The target is an HTH marR-type domain-containing protein from Actinomycetes.

Target sequence: MSQGETVGPLDLSVGYMLKRAATALRTAMDTALRPLDLTVPQYSCLEVLSQRPGLSNAELARAVFVTRQSMNLVLRGLQDRGLVTRPTTAPQGRALPSTLTPAGRERLRAASGIVRTVEDRMLAPFSAAQRGRLLHDLAACTDALSE

Starting antibody Fv, numbered sequentially along each chain (H: heavy, L: light, with target residues unprefixed): VH: EVKLEESGGGLVQPGGSMKLSCAASGFSISHLRMDWVRQSPEKGLEWVAEIGEIYGFPAIHYAESVKGRFTVSRDDSKSSVYLQMNSLRAEDTGIYYCSGLLVTYWGQGTLVTVSA VL: QVVLTQSPGIMSASPGEKVTITCSASSSVFDVYWFQQKPGTSPKLWIYSTSKLNSGVPARFRGSGSGTSYSLTISRMEAEDAATYYCQQQSFPPRTFGGGTKLEIK

Predicted structure:
């Protein structure tokens, strides 16, 4: 009878711990954004549009890490609440790209503050130097997996 | 050991141009925001420009006093950030610092003097 | 653009004296950062996220505030604390600095 070798590869897995941390962050952000009546994808969409107005739905979906179908629903919800708008239909009937309204920019400012508070809570155990190192190491992981 | 080193400063006439460099060692600047900050006796510390990345897109901003005259750029393969300064004025005189990693690390600075 | 106004511009304090430096923002920000600078050296991050002391910063330093009103306090002045202190907001570009407070020892 072989000795049962206990392997706990998940407690030593950086990738598993990264996924757990990302999930916890997403849950905390969803909770914190609820008083603003925003989901995390809606917040991300507002943020991307503020930096890159005029992106297509496909480009937005890629930037926010959702499907095009999900991005269409996100944009519809934001339009219905007056946070984004499109100009009237172009003469050829094609939809023009979404832009932030003044209300959308104000909502984004409030949401950015809340998201920053959540990040500060997550990073509370770390010194400034440790935060800088963590930021660098996560960026390096992204770079290593990119082509 | 994280280090930032600015270079390229010197004496230049009004209306002239100059390019500053900031070399990072001990970390990669890829995907990270880097800032240029200058200092003069009259104004103290003044934020000049930033270059970063948000959602995969460049995020670049300038102080109003330098907009249209200065251009920040980066070369991630060289772990370097640059500041191209054109149409220089006497008020641009100062020590130019780069900073990074959430403003935790600063270089030693490079002196820019704009004088006739 | 958010304008940060530091007060006072210059002050002196005796050893053991409590020191308070203020940083007032023209519109609300999420937090401020404080930097210490001594002549001939680069600025050093001193306090981040309004109230968190950077590594190596003595416990006599305290940061506080919210919205438009922020402060740095030294509970008991020491000679080594003589320096210029700058506040900065990181909430919105331009990432503006205050005008600085030169703190001298009597």
């Amino acid at each position: 009878m072989s000795q049962g070798e206990t392997v706990g590869p998940l407690d030593l897995s950086v990738g598993y711990m990264l996924k757990r941390a990302a999930t916890a962050l997403r849950t905390a952000m969803d909770t914190a954004l609820r008083p603003l009546d925003l989901t995390v994808p809606q917040y991300s969409c507002l943020e991307v549009l503020s930096q890159r107005p005029g992106l297509s739905n496909a480009e937005l979906a890629r930037a926010v890490f959702v499907t095009r179908q999900s991005m269409n629903l996100v944009l519809r919800g934001l339009q219905d609440r007056g946070l984004v708008t499109r100009p009237t239909t172009a003469p050829q009937g094609r939809a023009l790209p979404s832009t932030l309204t003044p209300a959308g920019r104000e909502r984004l400012r409030a949401a950015s503050g809340i998201v920053r508070t959540v990040e500060d809570r997550m990073l509370a155990p770390f010194s400034a130097a440790q935060r800088g190192r963590l930021l660098h190491d996560l960026a390096a992981c992204t770079d290593a997996l990119s082509e | 050991e994280v280090k930032l080193e600015e270079s390229g400063g010197g004496l230049v006439q009004p209306g002239g141009s100059m390019k500053l460099s900031c070399a990072a060692s001990g970390f990669s600047i890829s995907h990270l925001r880097m800032d240029w900050v200058r200092q003069s006796p009259e104004k103290g510390l003044e934020w000049v420009a930033e270059i970063g990345e948000i959602y995969g897109f460049p995020a670049i901003h300038y102080a109003e006093s330098v907009k249209g005259r200065f251009t920040v750029s980066r070369d991630d393969s060289k772990s370097s950030v640059y500041l191209q300064m054109n149409s220089l004025r006497a008020e641009d005189t100062g020590i130019y610092y780069c900073s990074g990693l959430l403003v935790t690390y600063w270089g030693q600075g490079t002196l820019v003097t704009v004088s006739a | 653009q958010v304008v940060l106004t530091q007060s006072p511009g210059i002050m002196s304090a005796s050893p053991g004296e409590k020191v308070t430096i203020t940083c007032s923002a023209s519109s609300s920000v999420f937090d401020v950062y404080w930097f210490q600078q001594k002549p001939g050296t680069s600025p050093k991050l001193w306090i981040y996220s309004t109230s968190k002391l950077n590594s190596g910063v003595p416990a006599r330093f305290r940061g506080s505030g919210s919205g438009t009103s922020y402060s740095l306090t030294i509970s008991r002045m020491e000679a080594e604390d003589a320096a210029t202190y700058y506040c900065q907001q990181q909430s919105f570009p331009p990432r503006t600095f205050g005008g600085g407070t030169k703190l001298e020892i009597k």

All the structures and binding outcomes here come from computation, and none has been measured.

The first mutant has tryptophan in place of L:Tyr48, and the predicted effect is neutral. This framework tyrosine hydrogen-bonds to the backbone of Phe126 and Ala128 while resting against Ala128 and Arg131. Tryptophan loses those bonds but adds Ser127 to the packing, so extra surface may make up for the missing hydroxyl. The starting design remains the incumbent.

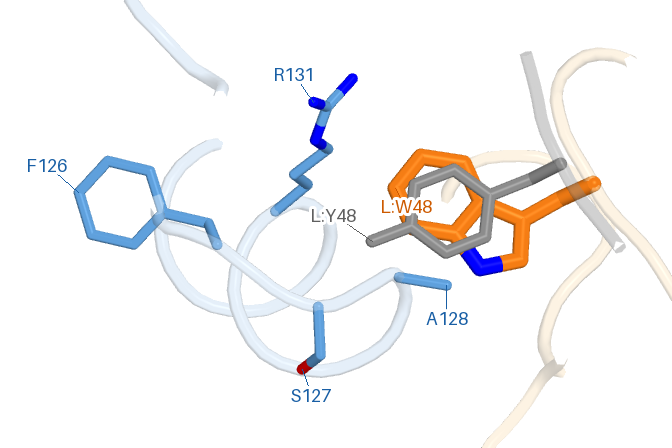
Tryptophan in place of L:Tyr48 near Phe126, Ser127, Ala128 and Arg131, with the old side chain gray, the new one orange and the target blue. Dashes in these pictures mark polar contacts in a single prediction; the description keeps to bonds found in a majority of the models.

With tyrosine in place of L:Phe92, the modelled interface deteriorates. The CDR-L3 phenylalanine lies against Arg109, on a target helix. The mutant cannot be docked reliably, so I can only suggest that the added hydroxyl is hard to accommodate there.

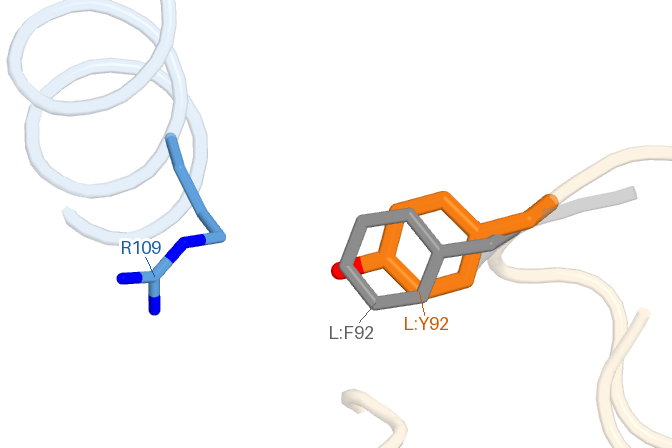
Tyrosine in place of L:Phe92, beside Arg109.

Alanine in place of L:Ser28, together with histidine in place of L:Phe92, scores below the incumbent. Both original residues engage Arg109, the CDR-L1 serine through a backbone hydrogen bond. Histidine offers a smaller, more polar ring, but with two mutations and an uncertain pose, neither can be singled out.

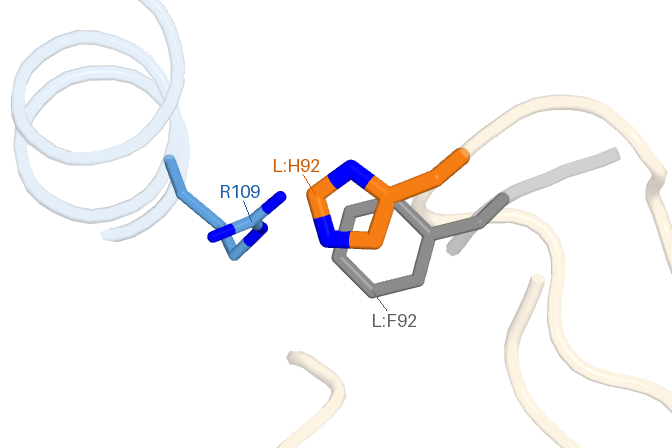
Histidine in place of L:Phe92, beside Arg109.

Tyrosine in place of H:Phe57 is predicted to be harmful. This CDR-H2 ring sits among Val48, Arg52, Leu55 and Ala63, a largely nonpolar patch. No dependable pose emerges, though burying a hydroxyl there could well be costly.

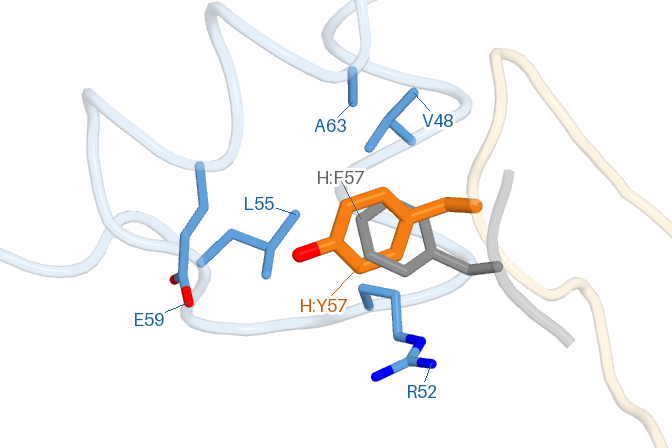
Tyrosine in place of H:Phe57, among Val48, Arg52, Leu55, Glu59 and Ala63.

A mutant with leucine in place of H:Phe57 is inferior by the score. Leucine keeps the position hydrophobic, yet its placement on the same patch is unresolved. Taken with the tyrosine, this suggests that the site prefers the size and flat, nonpolar face of phenylalanine.

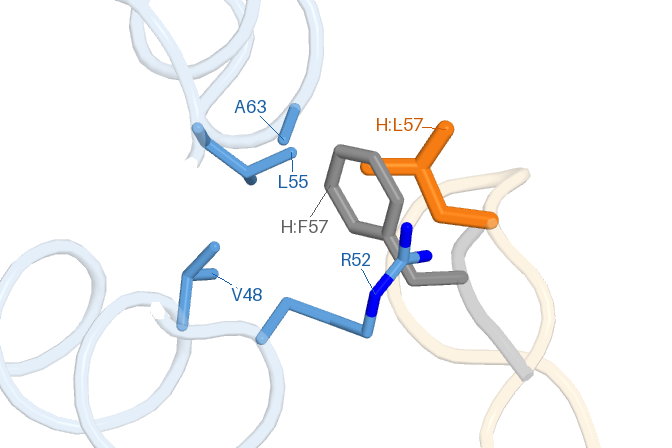
Leucine in place of H:Phe57, among Val48, Arg52, Leu55 and Ala63.

Asparagine in place of L:Ser91 is predicted to be harmless, and the incumbent stands. Either residue only grazes Arg116 from CDR-L3. Over in the heavy chain, H:Phe57 picks up Glu59 and H:Pro58 gains a backbone hydrogen bond to Arg52, while H:Tyr55 loses its hold on Ser44. These shifts bring no net benefit.

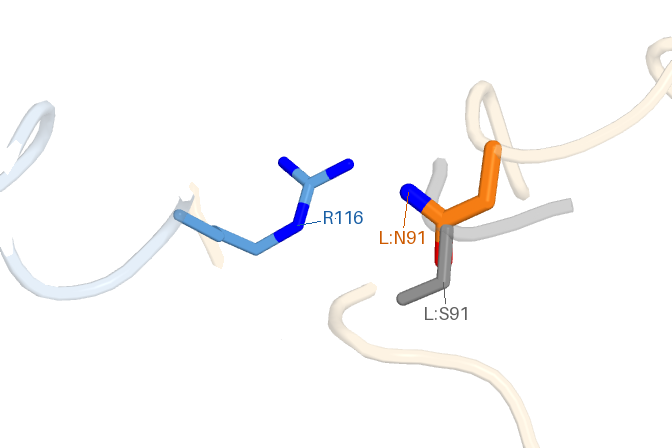
Asparagine in place of L:Ser91, near Arg116.

The next mutant combines tryptophan in place of L:Phe30 with aspartate in place of L:Ser91, and the predicted effect is negative. The CDR-L1 phenylalanine lies along a helix, over Ser112, Gly113 and Arg116, where glycine lets a ring approach closely. Tryptophan may be too bulky, or the aspartate may be poorly placed despite the nearby arginine. Without a trustworthy pose, I cannot separate the two.

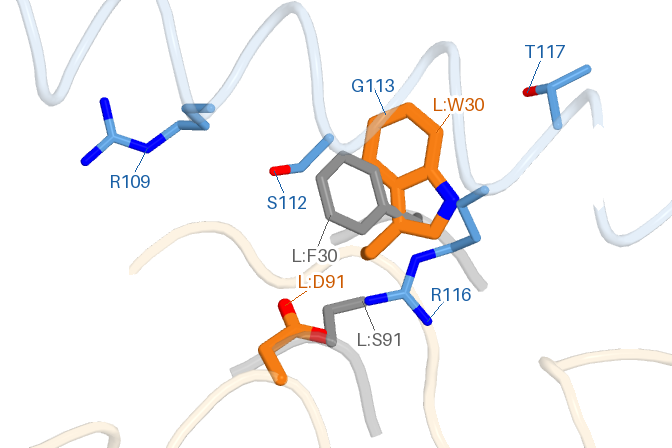
Tryptophan in place of L:Phe30 and aspartate in place of L:Ser91, with Arg109, Ser112, Gly113, Arg116 and Thr117.

Arginine in place of both H:Ser30 and H:His31 scores above the incumbent. In CDR-H1, the serine hardly reaches Ala139 and Asp143, and the histidine packs against Ala139. Now both arginines form salt bridges with Asp143, and H:Arg31 also lies against Ala139 and Thr142. Long, positive side chains plausibly suit this previously underused carboxylate, although the share of each is unknown. The double mutant becomes the incumbent.

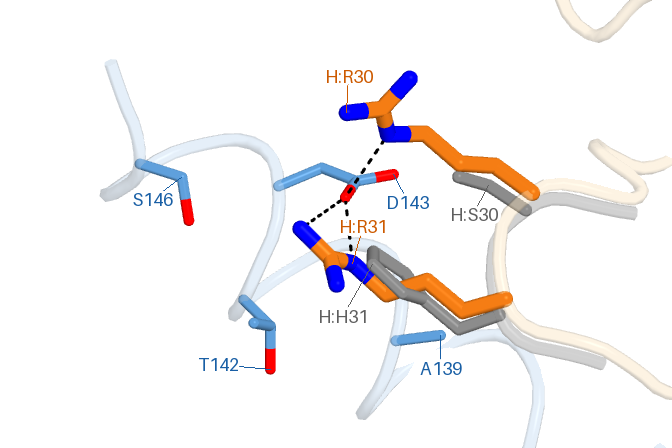
Arginine in place of H:Ser30 and H:His31, with Ala139, Thr142, Asp143 and Ser146.

When glutamine goes in place of both L:Phe30 and L:Phe92, the modelled interface deteriorates sharply. The two rings cover the helix from Arg109 to Arg116, and the mutant finds no convincing binding mode. Flexible amides are probably poor substitutes for that aromatic surface, though the loss cannot be divided between them.

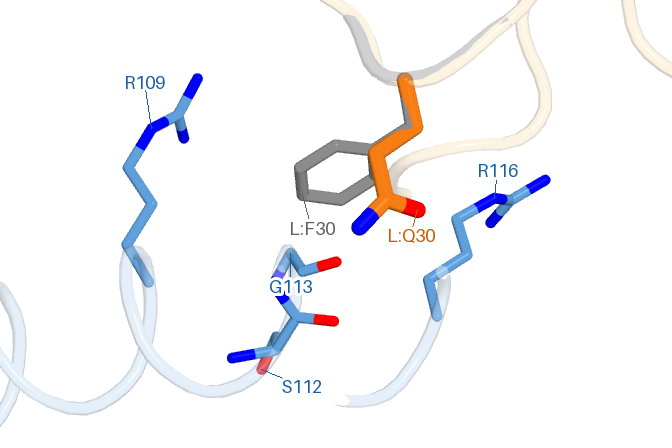
Glutamine in place of L:Phe30, laid onto the incumbent's pose, with Arg109, Ser112, Gly113 and Arg116.

Phenylalanine in place of H:Leu32 scores far below the incumbent. The CDR-H1 leucine nestles against Leu135 and His136. The mutant's pose is unreliable, but since both side chains are hydrophobic, I suspect the larger, rigid ring simply does not fit.

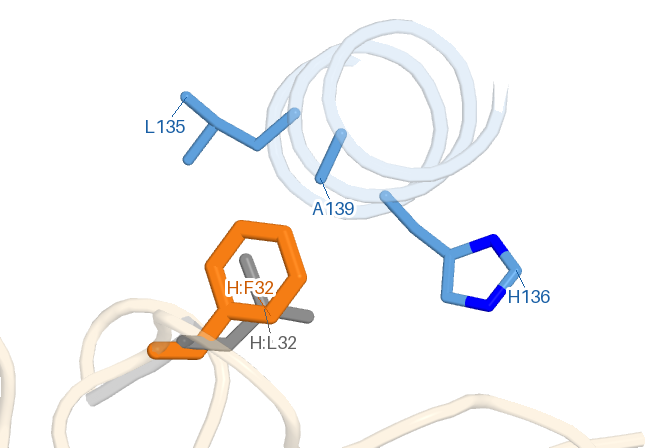
Phenylalanine in place of H:Leu32, with Leu135, His136 and Ala139.

Asparagine in place of H:Leu102, paired with lysine in place of L:Ser28, is inferior by the score. The CDR-H3 leucine packs against Arg131 and Leu135, the serine makes its backbone bond to Arg109, and neither replacement keeps a consistent contact. Lost hydrophobic packing and a positive charge brought near Arg109 are both plausible causes.

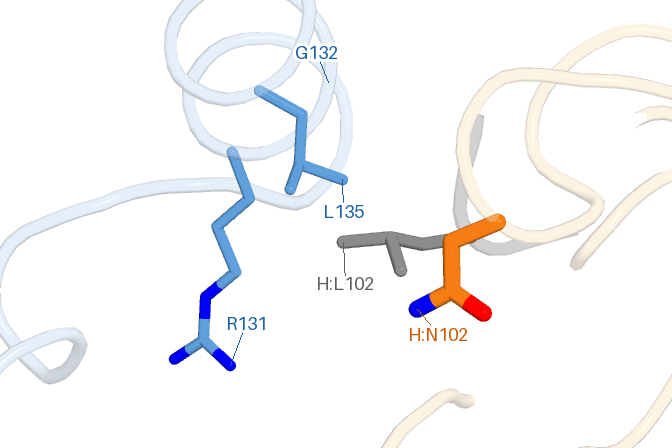
Asparagine in place of H:Leu102, with Arg131, Gly132 and Leu135.

For glutamine in place of H:Phe27, the predicted effect is strongly negative. The ring packs against His136, and without it the complex cannot be modelled with any assurance. That contact may need an aromatic, or the ring may help hold CDR-H1 in shape.

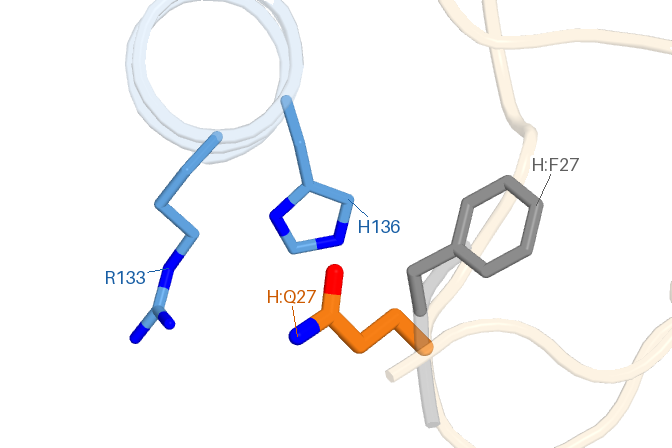
Glutamine in place of H:Phe27, with Arg133 and His136.

With asparagine in place of H:Tyr55, the modelled interface improves. The CDR-H2 tyrosine hydrogen-bonds to Ser44 and packs against it, Glu47, Val48 and Ala63. Asparagine gives all that up, instead bonding to the backbone of Arg62 and touching Phe65, while H:Phe57 gains contact with Arg62. The shorter side chain may let the loop settle more comfortably, despite its smaller footprint. This mutant takes over as the incumbent.

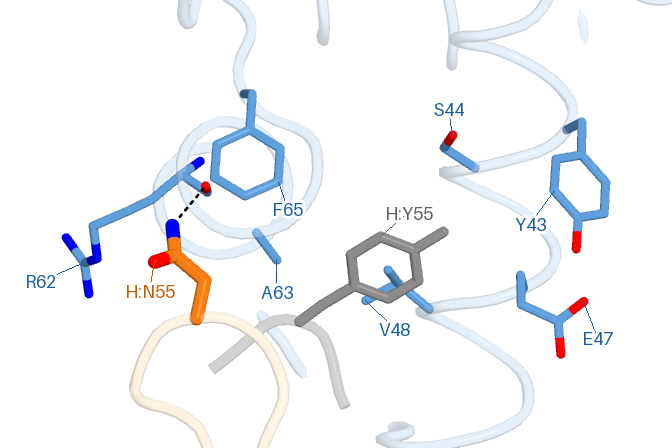
Asparagine in place of H:Tyr55, with Tyr43, Ser44, Glu47, Val48, Arg62, Ala63 and Phe65.

Tryptophan in place of H:Phe27 scores level with the incumbent and is not kept. It preserves the packing against His136, and H:Leu32 gains a contact with Ala139. Set beside the glutamine result, this suggests that having an aromatic ring matters more here than its exact size.

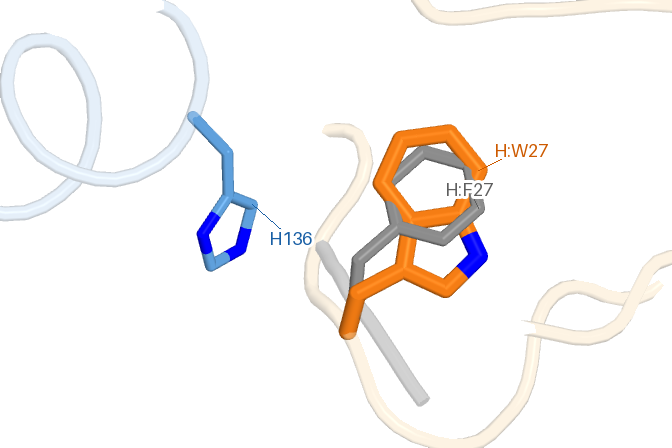
Tryptophan in place of H:Phe27, beside His136.

Leucine in place of L:Asn54 is predicted to be very harmful. This CDR-L2 asparagine only brushes Ala128, and the mutant has no well-defined pose. The contacts do not explain so large a loss.

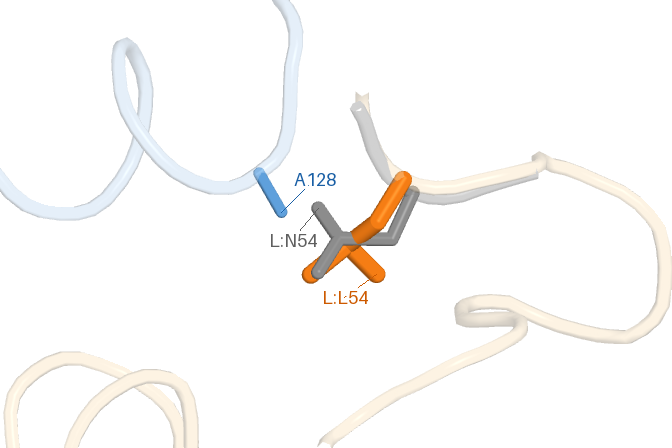
Leucine in place of L:Asn54, near Ala128.

Isoleucine in place of L:Val29 leaves the modelled interface essentially unchanged. Neither side chain makes lasting contact with the target from this CDR-L1 position, so an extra methylene presumably matters little. The valine stays.

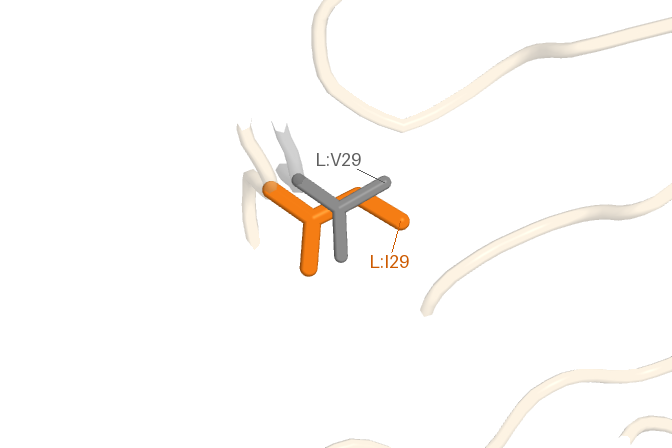
Isoleucine in place of L:Val29, with no target residue close enough to draw.

A mutant with valine in place of H:Thr104 is superior by the score and becomes the incumbent. In the preceding design, this CDR-H3 threonine only skims Ala128 and Ala129, whereas valine packs against Ala128. Exchanging a hydroxyl for a methyl keeps the branched shape and probably makes a better partner for alanine's nonpolar side chain.

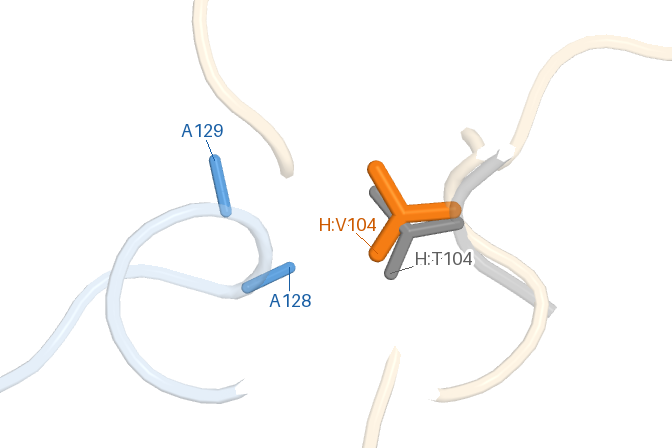
Valine in place of H:Thr104, with Ala128 and Ala129.

That mutant is the best design of the run, carrying H:Arg30, H:Arg31, H:Asn55 and H:Val104 with an unchanged light chain. It scores far above the start, although confidence in its predicted interface is only moderate.

Final sequence: VH: EVKLEESGGGLVQPGGSMKLSCAASGFSIRRLRMDWVRQSPEKGLEWVAEIGEINGFPAIHYAESVKGRFTVSRDDSKSSVYLQMNSLRAEDTGIYYCSGLLVVYWGQGTLVTVSA VL: QVVLTQSPGIMSASPGEKVTITCSASSSVFDVYWFQQKPGTSPKLWIYSTSKLNSGVPARFRGSGSGTSYSLTISRMEAEDAATYYCQQQSFPPRTFGGGTKLEIK

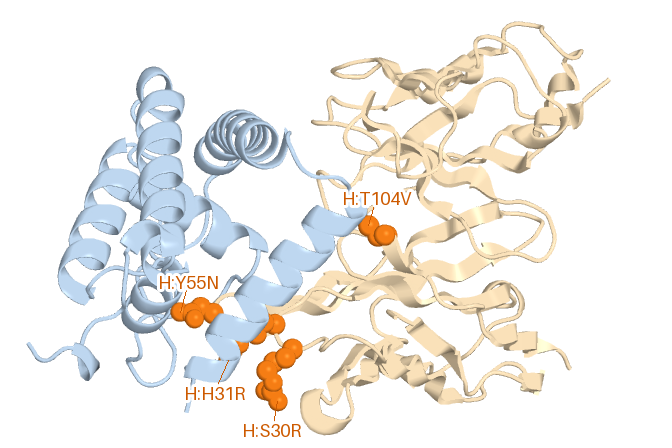
The final complex, with the target pale blue, the binder pale orange and the side chains that differ from the start as orange spheres.

For this target, the predictions favor a binder that follows the helix from Ala128 to Asp143 with matching chemistry. That means valine at H:104 against Ala128, leucines at H:101, H:102 and H:32 along Gly132, Leu135 and their neighbors, an aromatic at H:27 against His136, and the arginine pair at H:30 and H:31 reaching Asp143. Around Leu55 and Ala63, they favor phenylalanine at H:57, with a small polar asparagine at H:55 bonding to the Arg62 backbone. On the light chain, they support keeping the phenylalanines at L:30 and L:92 over the Arg109 to Arg116 helix, the serine at L:28, and tyrosine or tryptophan at L:48.

The changes to avoid, by the same predictions, are polar replacements for the contacting phenylalanines, even tyrosine at H:57 or L:92, along with leucine at H:57, a bulky ring at H:32 and leucine at L:54. Two like-charge pairs remain untested: L:Asp31 near Asp120, and L:Lys52 near Arg131.